Nanobody substitutions against RecO

The nanobody covered a patch of strands and loops, bordered by helices, on the DNA repair protein RecO from an Oscillospiraceae bacterium. All structures and binding outcomes here were predicted, and none was tested experimentally.

Target sequence: MVNETQNRITTEALVIKEMKLGESDRLVTLFTRDYGIIRAFAAGAANVKSRRCTATSLLTYSSFTIVKKKDIYKIREAAPIRVFFRLGCDIEQLALAQYFCELSYVFVSSGVPDGEFLRLILNSLHFLTSAKRTPPLLKAVTELRAAAISGYMPDLVACGGCGKFEDRVMYFDPLGGRIYCTGCKPADIRLIPLEPTLLKAMRHIVYSELEKLYSFTLPDDTAKRLADITGEYITLQTDHRFTALDFYNTVKEK

Starting nanobody: QVQLVESGGGLVQPGGSLRLSCAASGSLAGAIVTGWYRQAPGEQRESVASMIYEAFTIYADSVKGRFTISRDNAKNTVALQMNSLKPEDTAVYYCHAVSEDGFGDVDYWGQGTQVTVSS

The predicted pose of the binder on its target:
Amino acid sequence: MVNETQNRITTEALVIKEMKLGESDRLVTLFTRDYGIIRAFAAGAANVKSRRCTATSLLTYSSFTIVKKKDIYKIREAAPIRVFFRLGCDIEQLALAQYFCELSYVFVSSGVPDGEFLRLILNSLHFLTSAKRTPPLLKAVTELRAAAISGYMPDLVACGGCGKFEDRVMYFDPLGGRIYCTGCKPADIRLIPLEPTLLKAMRHIVYSELEKLYSFTLPDDTAKRLADITGEYITLQTDHRFTALDFYNTVKEK
Amino acid sequence: QVQLVESGGGLVQPGGSLRLSCAASGSLAGAIVTGWYRQAPGEQRESVASMIYEAFTIYADSVKGRFTISRDNAKNTVALQMNSLKPEDTAVYYCHAVSEDGFGDVDYWGQGTQVTVSS
């Protein structure tokens, strides 16, 4: 009966936001395995000698024992599982990682577990920090898959007019979330032409199993164009301004 | 955009009391943190009292039992009741608030009010 009086629980979580309070404390935002997005207070977490310092650092995946206190959680114990980033890391990679954290914050509801989204973000951080995939490719993959699993899945199966599966160019309607062949494309809407490589990549990102999601590469110019298309799509579908994305776009141009 | 303005500072004898008030130009309802910091000359600014989401309060050890933080959301104010004042409490006192702005957390600071505890 001890847990009933303290409401003490244990979960694993990615630290997606961190703010130092005073000299020694932290306020963090956690993407938890079991409780979605939560805010938590960590006494003494800014003390560099403590395990709490590492475990509550931005972009660290950790185990937490927490107690709910009205509108916030209080961290009682914390242990790091995986550190994705350290001080002095590549600023472009860090900026993109923070954008992935913002995607989580926007799409994942407080108090609602979303294991598929968490796995997506953790896998994207893994490939980003291990340099196994380029930033433009990872941006495209993460953005489009996040939209697809969060209620904004585009219909990329076939032409929305005639049902044709393949054409020399298929035209993507980013507002309507569908494709058209040359013969069926509407005249008076924003359309993005997709050569077969781009369409195949987008279909792979939307429809493949998570285990295969990262199993492809693209030429750098193609990956950058794909990332522009997926960025336009997510912005139009959510009508949301992603401030971390703005920062990423600034630093990548340098 | 939130502006914080402190009032209630002044000169007081040891053992006396003062009540600091902080008025906000924007709503403090839903603020993550509201609190008070202080800075003595030549010293670093230190946390005195904080209210986290109206869920719990944190006091510096040096002021526990003597100072009380409170918030009035209807009046959009934060107060610090300071009792049993000591010379070492002499400092400029700053109102502080933290609010969420999209994905980011944003700090707001007042301009400060002087508290002097002297015989």

Numbering ran sequentially along each chain, without an antibody scheme. At the start, the binder's CDR2 lay against target F41 and I72, while CDR3 met the basic target pair K17 and R39 and the helix carrying target C101, E102 and Y105. Each round modified the parent, the best design up to that point.

Round 1. G102F with F103Y was strongly disfavored by the calculation. Binder G102 had grazed target Y105, while F103 had rested on the helix and made a backbone hydrogen bond to target K17. The variant could not be placed reliably, so neither substitution could be singled out. The starting design remained the parent.

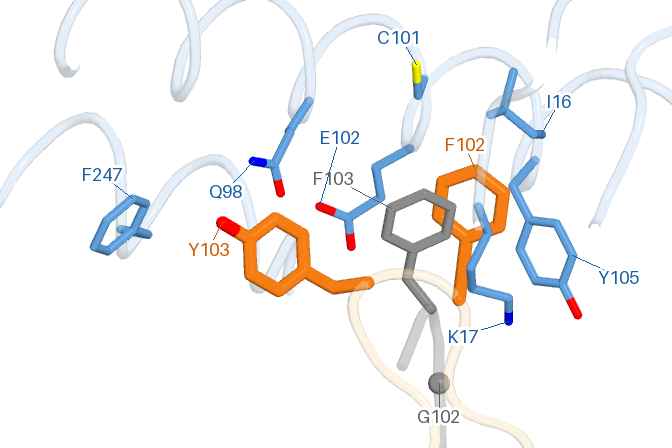
G102F and F103Y laid onto the parent's pose, with old side chains in gray, new ones in orange and target residues, including K17, E102 and Y105, in blue. These views use one predicted model apiece and draw its polar contacts as dashes; a bond that most other predictions lack is treated as absent in the text.

Round 2. I52V with F56L raised predicted affinity, and the variant became the parent. Binder V52 kept the contact with target I72 and added L27, while binder L56 stayed on target F41 and exchanged K69 for I72. Smaller aliphatic side chains may have fitted this hydrophobic patch better, although neighboring contacts also shifted and the two substitutions were not separated.

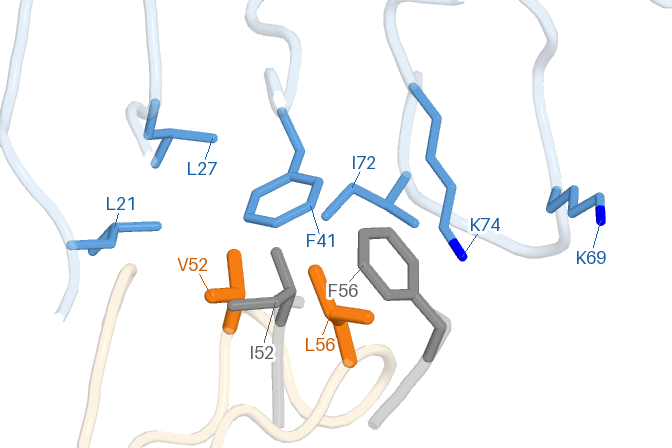
I52V and F56L beside target L27, F41, K69 and I72.

Round 3. Pairing I32F with V52R put the design far behind in the prediction. Binder I32 had only skimmed target L27 and R39, whereas V52 had nestled against target L27 and I72. No dependable pose emerged. A charge in the hydrophobic patch or extra bulk in CDR1 could have been responsible, and both substitutions were dropped.

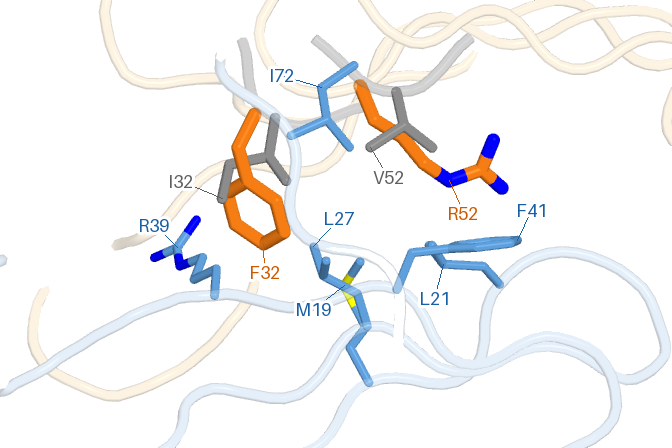
I32F and V52R near target L27, R39, F41 and I72.

Round 4. E100Q with G102Y was expected to hurt badly. Binder E100 had formed salt bridges with target K17 and R39 and a hydrogen bond with target Y105, and the variant had no convincing bound arrangement. Glutamine lacks the charge for those bridges, but an aromatic ring had also replaced glycine, as in round 1, so the cause stayed open.

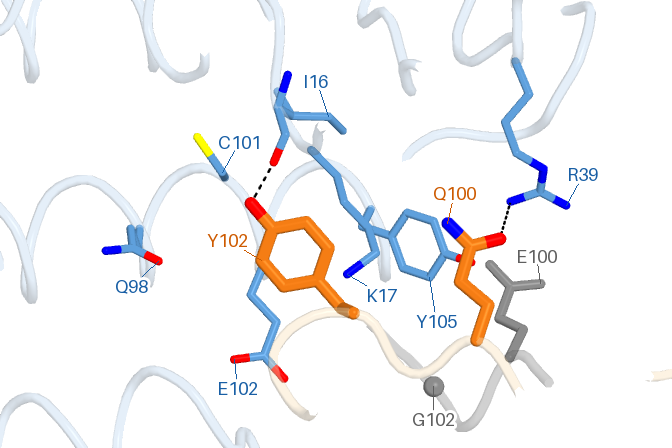
E100Q and G102Y with target K17, R39 and Y105.

Round 5. With L56Y and I58M, predicted affinity was much lower. Binder Y56 still touched target F41 but traded I72 for K74, while binder M58 kept the contacts with target L21 and F41. Elsewhere, binder V33 and Y53 lost their packing against target L21 and R39, respectively. The substitutions may have nudged neighboring residues out of place, and the parent was retained.

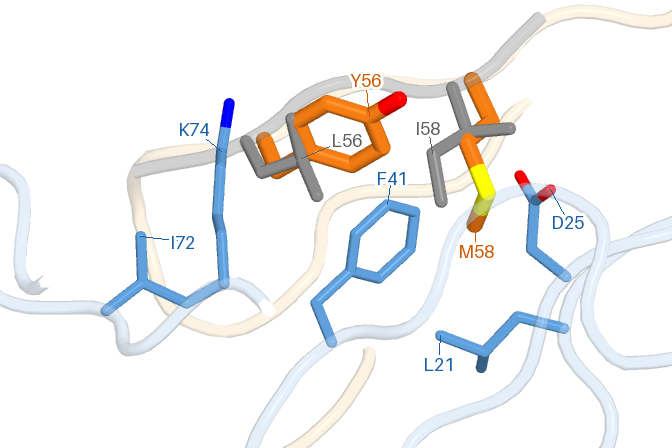
L56Y and I58M beside target L21, F41, I72 and K74.

Round 6. G104D came out ahead in the prediction and was carried forward. The glycine had made only glancing contact with target K17, whereas the aspartate hydrogen-bonded to T243 on a target helix. Binder V52 also gained packing against target L21. The carboxylate, a good acceptor for a threonine hydroxyl, probably gave CDR3 an extra anchor.

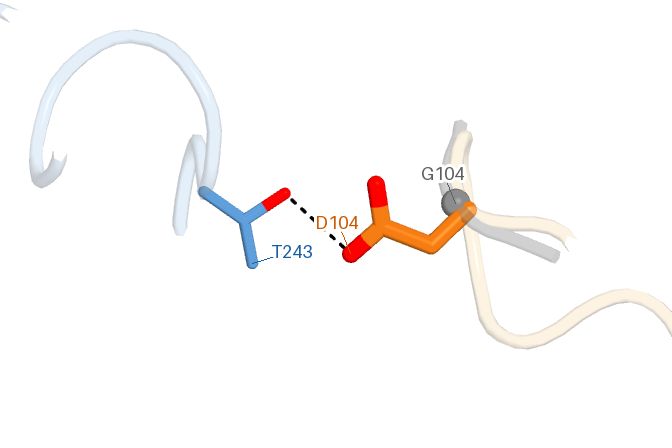
G104D next to target T243.

Round 7. F103W left predicted affinity about level. Like phenylalanine, tryptophan lay against target I16, K17, C101, E102 and Y105 and kept the backbone hydrogen bond to K17. The site apparently had room for a larger ring, though some contacts elsewhere disappeared, including the salt bridge from binder E100 to target K17. The parent kept F103.

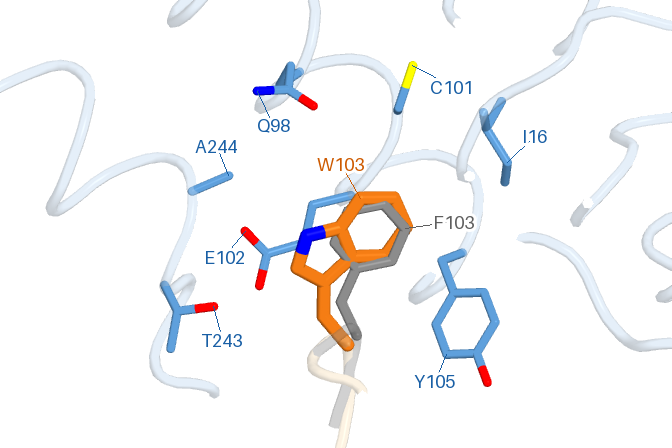
F103W among target I16, C101, E102 and Y105.

Round 8. The calculation disfavored F103Y combined with D105G. Binder Y103 preserved the ring's packing and hydrogen-bonded to the backbone of target I16, but its own backbone bond to target K17 was gone. Glycine gave up the salt bridges from binder D105 to target K17 and R39, and binder E100 also lost its bridge to that lysine. A looser hold on target K17 was a plausible cause, to which either substitution could have contributed.

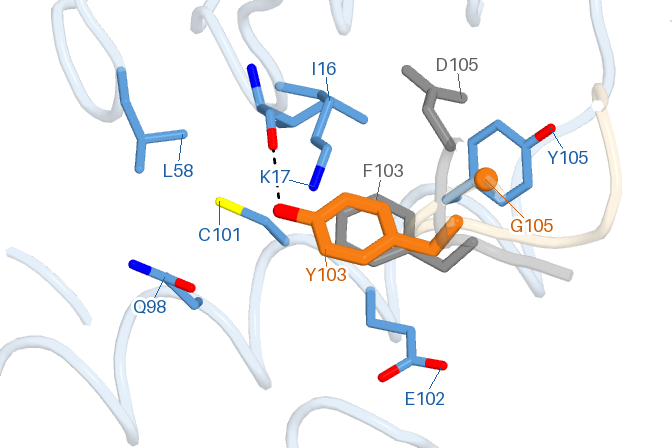
F103Y and D105G with target I16, K17, E102 and Y105.

Round 9. S50V made no appreciable difference to the prediction and was not kept. Serine had just brushed target L21, and valine did no more than brush target L21 and G22, apparently too distant for its hydrophobic surface to matter. Binder Y53 lost a hydrogen bond to target R39 without evident cost.

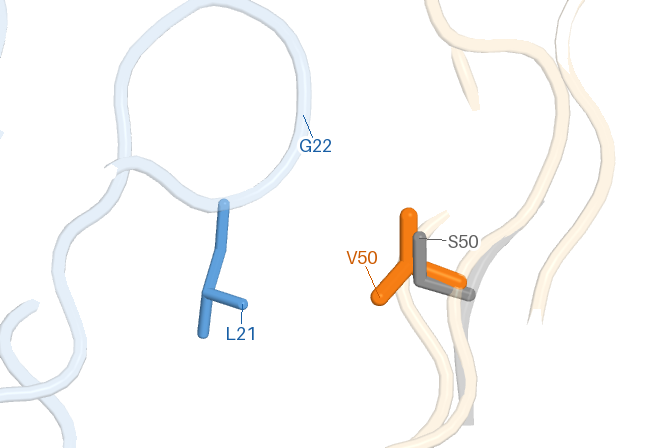
S50V near target L21 and G22.

Round 10. L56I with I58V finished roughly even with the parent in the calculation. Binder I56 held target F41 and I72 and added K74, while the shorter binder V58 kept target F41 but lost L21. Binder Y53 took over from V52 against target I72. Gains and losses in packing may have balanced, and the parent stood.

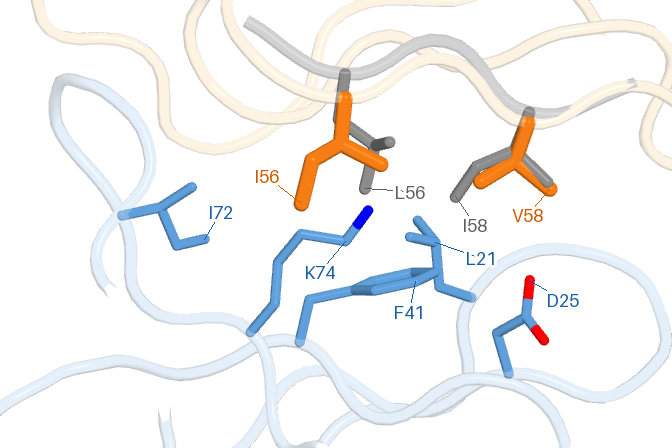
L56I and I58V beside target L21, F41, I72 and K74.

Round 11. F103M sharply lowered predicted affinity. Methionine still reached target K17, C101, E102 and Y105, but lost the contact with target I16 and the backbone hydrogen bond to K17. Contacts in CDR1 and CDR2 shifted too. Together with the tolerance of tryptophan, this suggested that a rigid, flat ring seated CDR3 better than a flexible chain did.

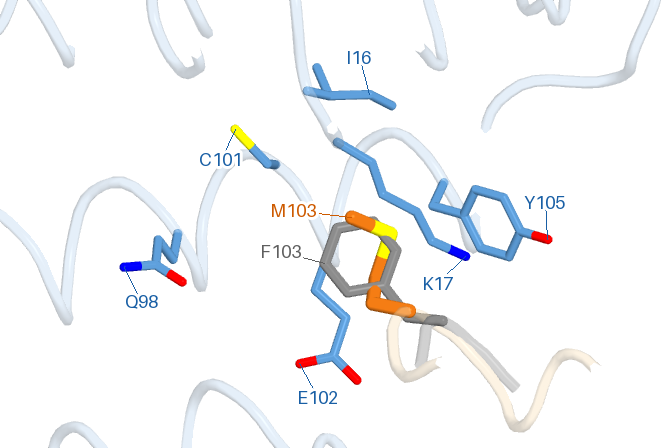
F103M among target I16, K17, C101 and Y105.

Round 12. E100R came out behind in the prediction. Arginine kept the hydrogen bond to target Y105, but lost the salt bridges to target K17 and R39 and brought a positive charge close to the latter. Binder D105 also lost its bridge to target K17. Charge reversal beside this basic pair was the likely cause, and E100 stayed in the parent.

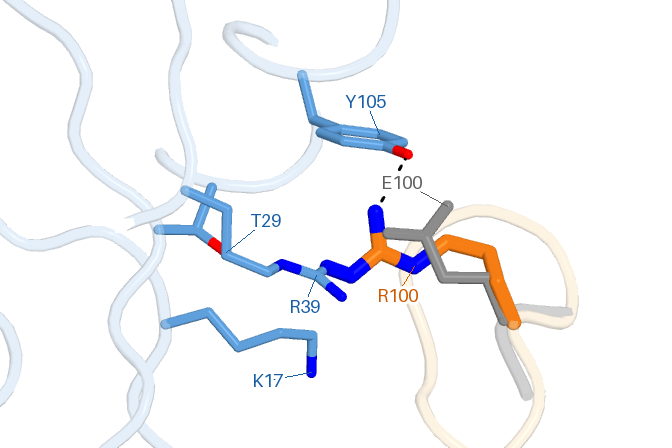
E100R with target K17, R39 and Y105.

Round 13. D105Y was expected neither to help nor to hurt, and was not adopted. The tyrosine gave up the aspartate's salt bridges to target K17 and R39, but still leaned on K17 and reached target M19. The new packing may have compensated, or those bridges may have contributed little.

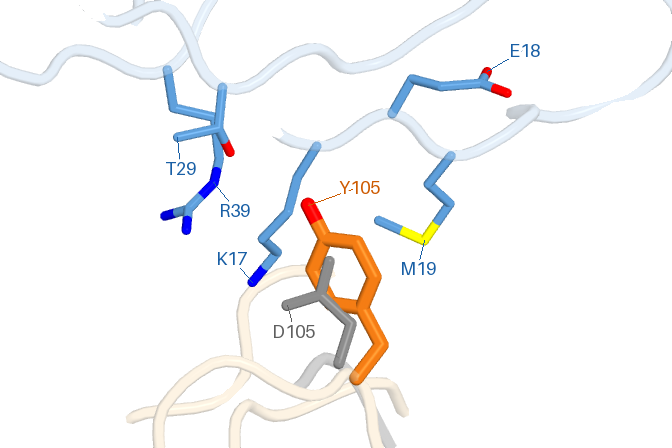
Binder D105Y beside target K17, M19 and R39.

Round 14. Predicted affinity fell with D104E and D105E. Binder E104 kept the hydrogen bond to target T243 and added packing there, while binder E105 retained the salt bridges to target K17 and R39 and gained M19. Binder F103 lost touch with target I16, but that had happened without penalty in round 13, so the contacts did not explain the decline.

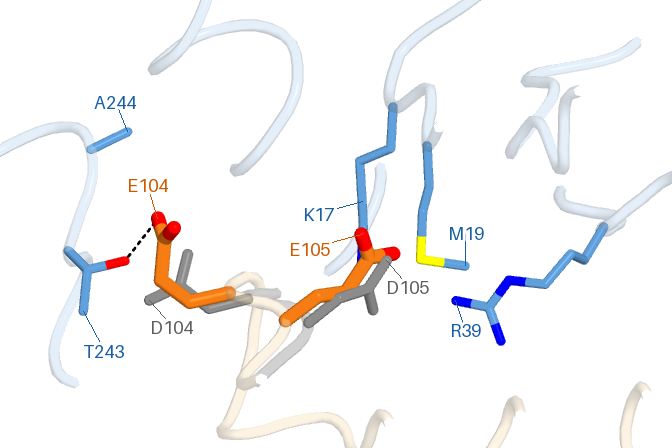
D104E and D105E with target K17, M19, R39 and T243.

The best design was the parent from round 6, carrying I52V, F56L and G104D. The calculation strongly favored it over the start, and its interface was modelled with confidence.

Final nanobody: QVQLVESGGGLVQPGGSLRLSCAASGSLAGAIVTGWYRQAPGEQRESVASMVYEALTIYADSVKGRFTISRDNAKNTVALQMNSLKPEDTAVYYCHAVSEDGFDDVDYWGQGTQVTVSS

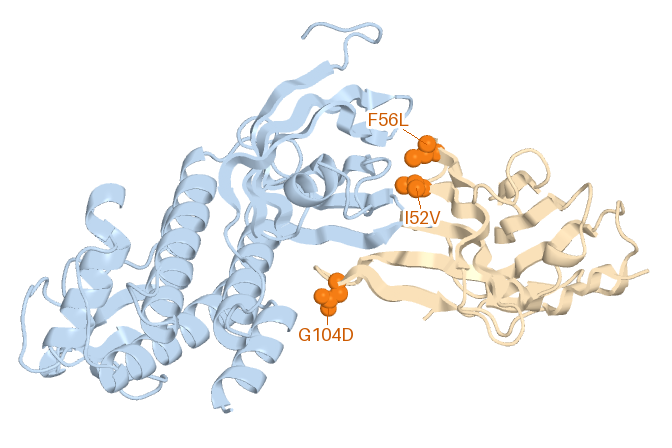
The final complex, with RecO in pale blue, the nanobody in pale orange and the I52V, F56L and G104D side chains as orange spheres.

Against this surface, the predictions favored phenylalanine or tryptophan at binder position 103, lying between target I16 and the helix, with a backbone hydrogen bond to target K17. They also favored glutamate at binder position 100, facing target K17 and R39, and aspartate at binder position 104, reaching target T243. Binder position 105 accepted either aspartate or tyrosine. In CDR2, modest branched aliphatic side chains at 52, 56 and 58 suited the patch formed by target L21, L27, F41 and I72.

The predictions argued against methionine at binder position 103 and arginine at 100. They also disfavored designs with aromatic residues at binder positions 32 or 102, arginine at 52, tyrosine at 56 with methionine at 58, or glutamates at both 104 and 105, though that evidence came only from paired substitutions.